Scientist: The target is a uracil-DNA glycosylase family protein from Sneathia.

Target sequence: MWEELETDIKIYAQNVPLFGEGNKNAKILILFDHPTKEMNDVRQIRVGKEYDVLKTIFEYVGIDIKDCYYTLLVKYYIPNLIEDSVRKESMKYLLKEIYLVDPDYIICIGEEIFNYIYKYYTKKREENKLLVDISQSIGNIYELKGMKIVPMYDMYKIKNLKKIEKQKIVDVLKGITK

Starting minibinder sequence: MEKVSYEDLSPDAQIAFDLAEKAFLAGEPNAEQAFETLAQFVFPEEEYERKFLAYALQHSKSEGLKEAARKYMQ

Predicted starting complex, target first:
């Protein structure tokens, strides 16, 4: 199953693909929208300042970073603006990953990926006007299709957050470890 | 110069100190970033921040962590 998924990803990708990393039986799946240039250059998801900040926060709240699975919606690097048609094409491979991992939680790192996942699972075109700004979703957990979806800022945004917003993040993440 | 023991730290500050010191002693290239992240997320109150910094300056095995703490106090 995993080998078939990787073969299918190699065919779909228009650049060198980035495969998911970590524990394939994890209860927590960490989801990014697309590769950064650094991820592409190193051929790894778990690199750079964004990962280092995430690691520090997770260790602080008691999430074992070795027991997570890390992946991306878009599986290959695109140096330009990413069109939603690419995200739509990518979804079937992400859905196969989610099925194979069978996580309890999906943590969406960044507004782009959270809004896309939320819209995909709710099918609420008229209501997604209320999810334009991720700041109104931080601190909540959304139960969709038997999974719990956790919106999170990207790690570069975290430095500029107010203390109360940082505390909301800590509180929700500590709740996941229970 | 206030003397601070490990037991004077809140449980969250103890975790933060242990993580920060471990990163510095291991020579991790991102140890200073880890310290700054922990300081921003652990210490909502100035009293706990002051105790954490004082403890690090007095007791850390890592000169790197002590220097990061001094820098943070600027």
């Amino acid at each position: 199953m995993w080998e078939e998924l990787e073969t299918d990803i190699k065919i779909y990708a228009q650049n060198v693909p980035l495969f998911g990393e970590g524990n394939k039986n994890a209860k927590i799946l960490i989801l990014f929208d697309h590769p950064t240039k650094e991820m592409n250059d190193v051929r790894q998801i778990r690199v750079g300042k964004e990962y280092d900040v995430l690691k520090t926060i997770f260790e602080y709240v008691g999430i074992d970073i070795k027991d997570c699975y890390y992946t991306l919606l878009v599986k290959y690097y695109i140096p330009n603006l990413i069109e939603d048609s690419v995200r739509k094409e990518s979804m079937k491979y992400l859905l196969k990953e989610i099925y194979l991992v069978d996580p309890d939680y999906i943590i969406c790192i960044g507004e782009e990926i959270f809004n896309y996942i939320y819209k995909y699972y709710t099918k609420k075109r008229e209501e997604n006007k209320l999810l334009v700004d991720i700041s109104q979703s931080i601190g909540n957990i959304y139960e969709l299709k038997g999974m719990k979806i956790v919106p999170m800022y990207d790690m570069y945004k975290i430095k500029n957050l107010k203390k109360i917003e940082k505390q909301k993040i800590v509180d929700v993440l500590k709740g996941i470890t229970k | 110069m206030e003397k601070v023991s490990y037991e004077d730290l809140s449980p969250d500050a103890q975790i933060a100190f242990d993580l920060a010191e471990k990163a510095f002693l291991a020579g991790e290239p991102n140890a200073e970033q880890a310290f700054e992240t922990l300081a921003q997320f652990v210490f909502p109150e100035e009293e706990y921040e002051r105790k954490f910094l004082a403890y690090a300056l007095q007791h850390s095995k890592s000169e790197g962590l002590k220097e990061a703490a001094r820098k943070y106090m600027q």

Colleague: The structures and binding effects discussed here are all computed predictions, not experimental measurements.

Scientist: What does D12→Y, in the binder's first helix, do?

Colleague: It is predicted to weaken binding. Binder D12 rests against target Y60, hydrogen bonds to it, and forms a salt bridge with target K174. The mutant cannot be placed reliably, so its contacts are unknown, but tyrosine lacks the negative charge that pairs with lysine. The starting design remains the incumbent.

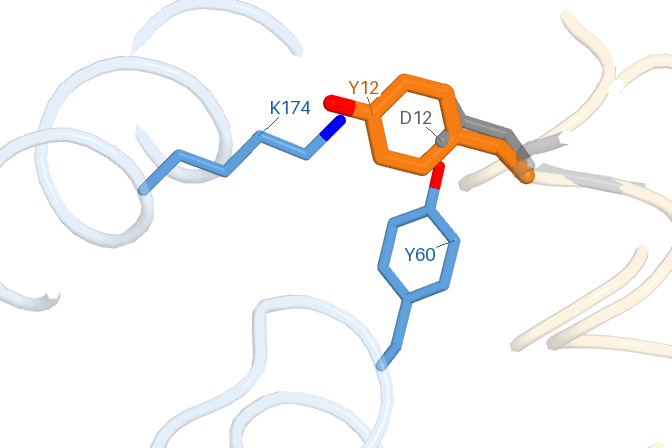
D12→Y is overlaid on the earlier design's pose, with the old side chain gray, the new one orange, and target Y60 and K174 blue. Throughout, dashed lines are the polar contacts of just the one model drawn; the description keeps to bonds found in a majority of the models.

Scientist: And L19→K, further along that helix?

Colleague: That swap is predicted to destabilize the complex, so the incumbent stays. Leucine lies against target E59 and Y60. Lysine might seem a natural partner for the glutamate, but no dependable pose supports that pairing. Burying a charge beside the tyrosine ring may be too costly.

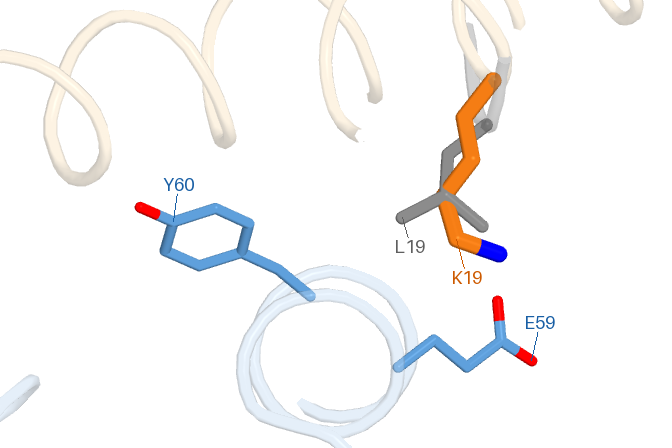
L19→K is shown beside target E59 and Y60.

Scientist: What about N30→T + P44→K, both in binder loops?

Colleague: Together they are predicted to strengthen binding, and this mutant becomes the incumbent. Threonine keeps asparagine's contact with target D52 but loses the hydrogen bond. At binder position 44, proline's backbone hydrogen bond to target K163 gives way to lysine touching and hydrogen bonding to target Q167. Binder Q40 also gains contact with target K159. Lysine's reach may help, but neither swap can be credited separately.

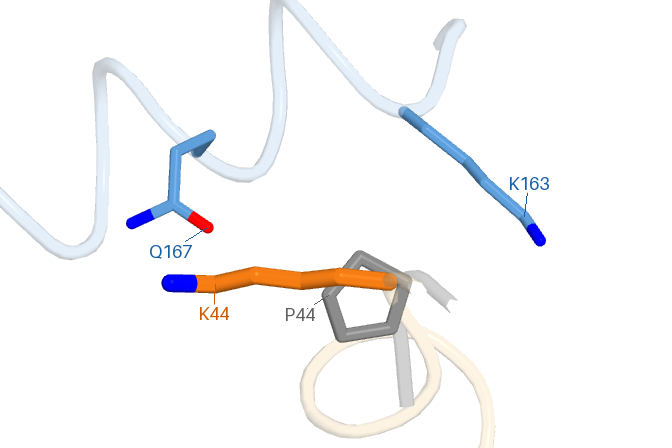
P44→K appears with target K163 and Q167.

Scientist: How does Q40→E + F41→D, in the second helix, compare?

Colleague: It is predicted to be strongly deleterious and is dropped. Binder Q40 touches target K159 and K166, while binder F41 nestles among target I57, Y60, I158, K166, I169 and V170. The mutant's placement is uncertain. Aspartate seems ill suited to that largely hydrophobic patch, though this pair cannot tell us which swap is responsible.

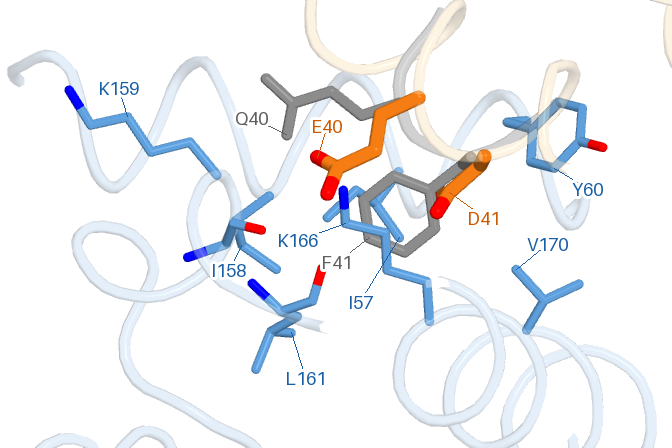
Q40→E + F41→D is overlaid on the earlier pose, among target I57, Y60, I158, K159, L161, K166 and V170.

Scientist: Then what does Q40→E do alone?

Colleague: It is predicted to be neutral, and the incumbent stands. Glutamate keeps the contact with target K159 and makes a salt bridge and a backbone hydrogen bond with target K166, for no net gain. This points to F41→D as the main liability in the pair.

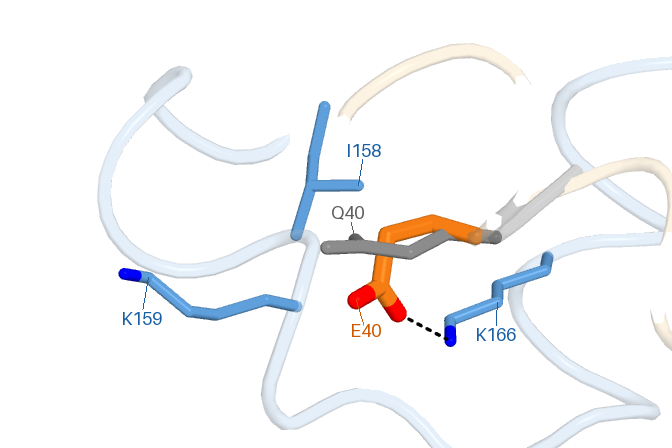
Q40→E is drawn with target I158, K159 and K166.

Scientist: And F41→I?

Colleague: Predicted binding is essentially unchanged, so phenylalanine stays. Isoleucine reaches only target I57 and Y60, and binder K44 loses its hydrogen bond to target Q167. The contacts don't explain why those losses cost so little, though staying hydrophobic may be enough here.

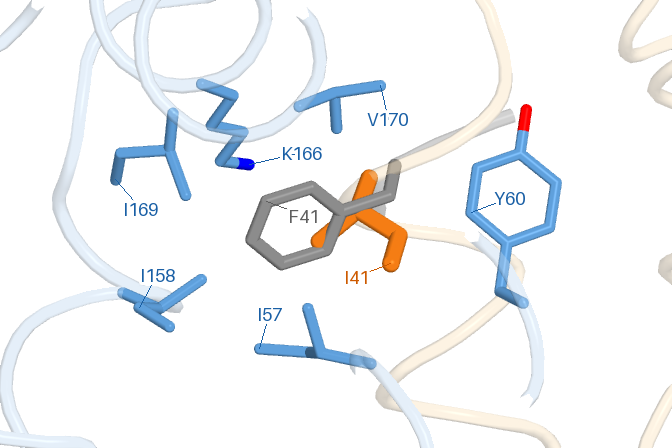
F41→I is shown among target I57, Y60, I158, K166, I169 and V170.

Scientist: Back in the first helix, what happens with L19→H?

Colleague: The complex is predicted to be greatly destabilized, and the swap is set aside. Leucine's fit against target E59 and Y60 gives way to an arrangement too uncertain to interpret. Histidine's flat, polar ring is probably a poor substitute for a branched hydrocarbon.

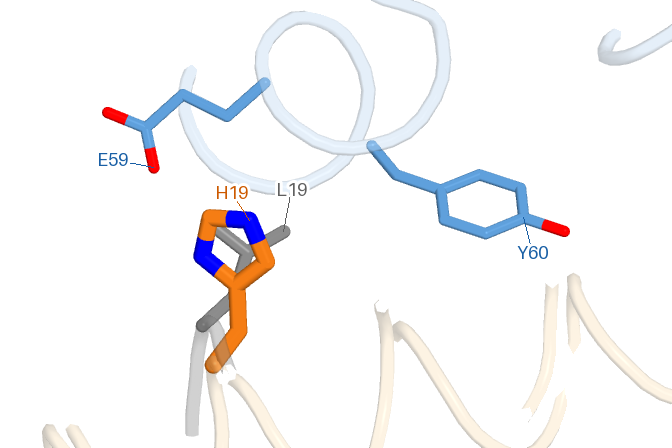
L19→H appears next to target E59 and Y60.

Scientist: How about Q40→Y in the second helix?

Colleague: The prediction is neutral, leaving the incumbent in place. Tyrosine hydrogen bonds to the target backbone at I158, K159, N160 and L161. It adds target I158 to glutamine's contacts with K159 and K166, and its own backbone bonds to K166. Meanwhile, binder I15 loses contact with target Y60. That loss, or the cost of stripping water from polar groups, may cancel the new bonds.

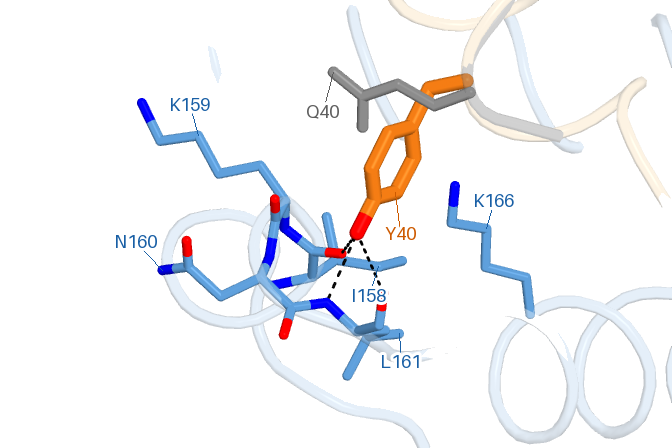
Q40→Y is drawn with target I158, K159, N160, L161 and K166.

Scientist: What of D12→I + F43→L, in the first helix and the loop after the second?

Colleague: This mutant is predicted to weaken binding severely and is not kept. In the incumbent, D12 meets target Y60 and pairs with target K174, while F43 makes a backbone hydrogen bond to target K163. No trustworthy pose emerges for the mutant. Losing the salt bridge would fit the D12→Y result, but F43→L may contribute too.

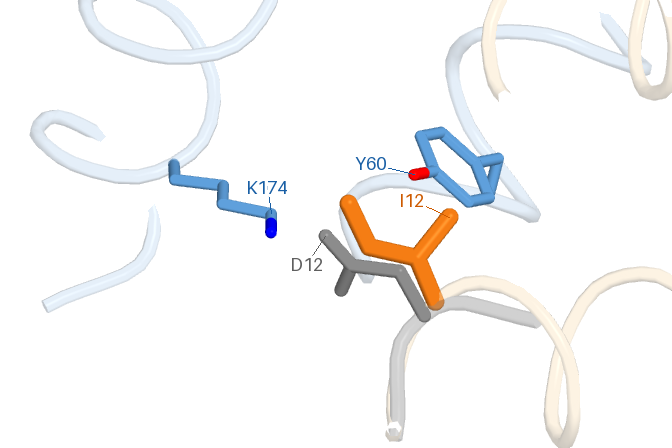
D12→I is overlaid on the earlier pose beside target Y60 and K174.

Scientist: What does L38→F do in the second helix?

Colleague: It is predicted to be highly deleterious, so leucine stays. Binder L38 sits against target T56 and Y60, and where the phenylalanine would settle is unclear. Both side chains are hydrophobic, which suggests that the ring's size or shape is the problem.

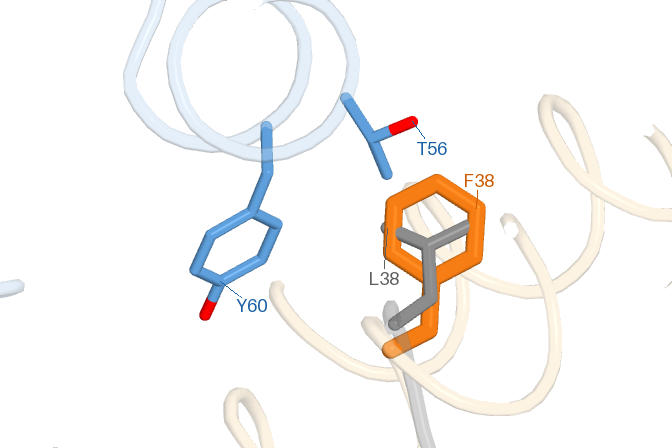
L38→F is shown with target T56 and Y60.

Scientist: And Q33→Y, earlier in that helix?

Colleague: Binding is predicted to weaken, and the incumbent holds. Glutamine lies along target K49 and V53. The mutant has no reliable placement, so I can only infer that a bulky aromatic ring fits this spot poorly.

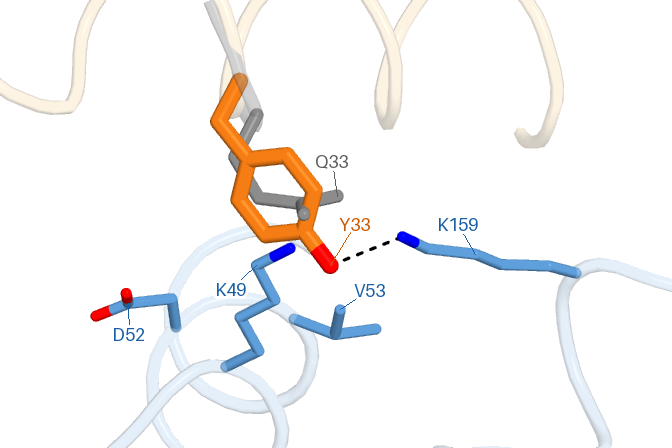
Q33→Y appears with target K49, D52, V53 and K159.

Scientist: How does L19→Y fare in the first helix?

Colleague: It is predicted to destabilize the complex sharply and is discarded. Whether tyrosine keeps leucine's contacts with target E59 and Y60 is unresolved. With lysine, histidine and tyrosine all ranking lower, this position seems to prefer a compact aliphatic side chain.

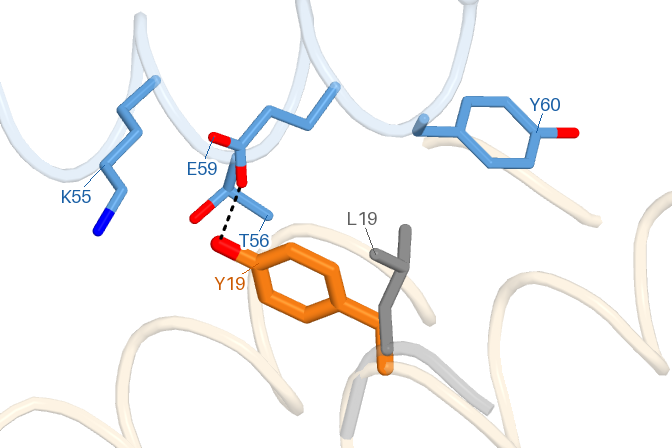
L19→Y is drawn beside target K55, T56, E59 and Y60.

Scientist: What about F41→W in the second helix?

Colleague: That is predicted to stabilize the complex, making it the new incumbent. Tryptophan keeps target I57, I158, K166 and I169, gives up Y60 and V170, and reaches L161. Elsewhere, binder Q33 gains a hydrogen bond to the backbone of target K49, binder Q40 leaves target K159, and binder K44 loses its hydrogen bond to target Q167. The larger ring plausibly fills the hydrophobic patch better.

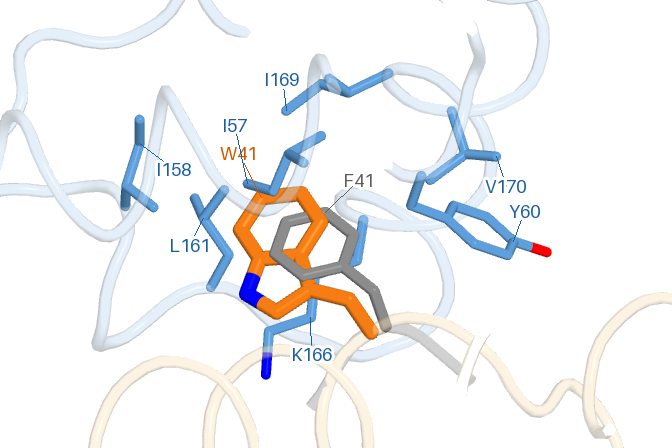
F41→W is shown among target I57, Y60, I158, L161, K166, I169 and V170.

Scientist: And K44→N, in the loop just beyond?

Colleague: Much weaker binding is predicted, so lysine is retained. In this incumbent, K44 leans on target Q167 and forms a salt bridge with target D171. The shorter, uncharged asparagine only grazes Q167, and binder Q33 loses its bond to the backbone of target K49. Both reach and charge probably matter.

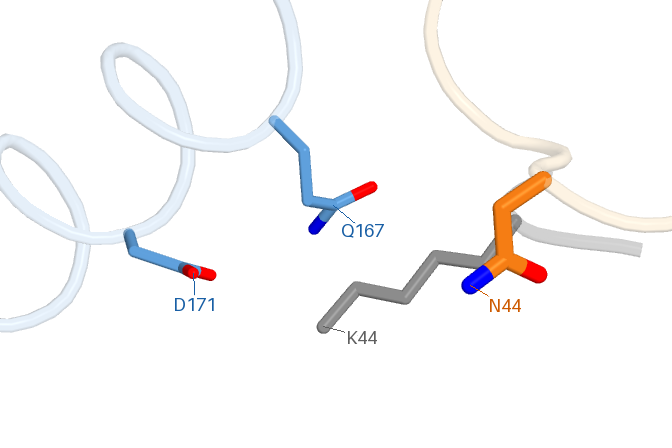
K44→N appears with target Q167 and D171.

Scientist: What does T30→V do in the loop before the second helix?

Colleague: The swap is predicted to be deleterious, and threonine stays. Either residue only brushes target D52, and binder Q40 even gains a backbone hydrogen bond to target K166. The contacts don't account for this result, though a hydroxyl may suit the neighborhood of an aspartate better than a methyl does.

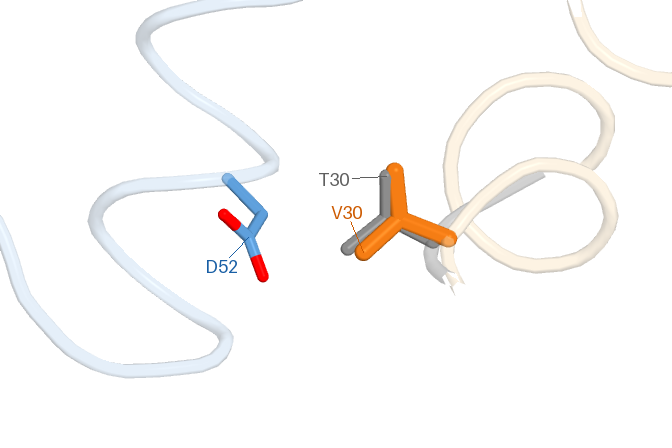
T30→V is drawn beside target D52.

Scientist: How about Q33→L in the second helix?

Colleague: It is predicted to strengthen binding greatly and takes over as the incumbent. Glutamine touches target K49 and hydrogen bonds to its backbone. Leucine gives up that bond but lies against both target K49 and V53. Its branched hydrocarbon probably suits the valine and the lysine's nonpolar stem, without tyrosine's bulk.

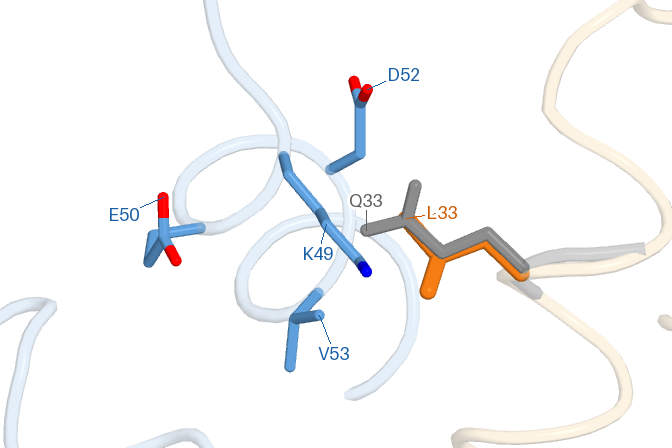
Q33→L is shown with target K49, E50, D52 and V53.

Scientist: Which design ranks best overall?

Colleague: The one carrying N30→T + Q33→L + F41→W + P44→K. It has a confidently modelled interface and is predicted to bind far better than the start.

Its sequence is: MEKVSYEDLSPDAQIAFDLAEKAFLAGEPTAELAFETLAQWVFKEEEYERKFLAYALQHSKSEGLKEAARKYMQ

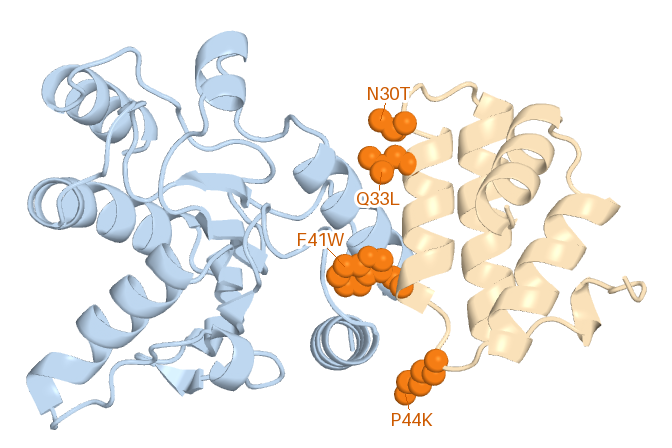
The whole final complex shows the target in pale blue and the binder in pale orange, with side chains that differ from the start as orange spheres.

Scientist: So what does this target want from a binder?

Colleague: The predictions favor a hydrophobic face of well-matched sizes. Binder L33 covers target K49 and V53, and binder W41 occupies the patch around target I57, I158, L161 and I169. Binder I15, L19, L38 and V42 surround target Y60, with binder T37 against target T56 and I57.

Around that face, they favor aspartate at binder position 12 for target Y60 and K174, threonine over valine at 30, and lysine at 44 near target Q167, although its salt bridge to target D171 is absent from the final model. Binder position 40 accepts glutamine, glutamate or tyrosine about equally, so extra hydrogen bonds alone promise no gain.

They disfavor aromatic rings at binder positions 19, 33 and 38, lysine at 19, asparagine at 44, and probably losing the acid at 12 or adding one at 41.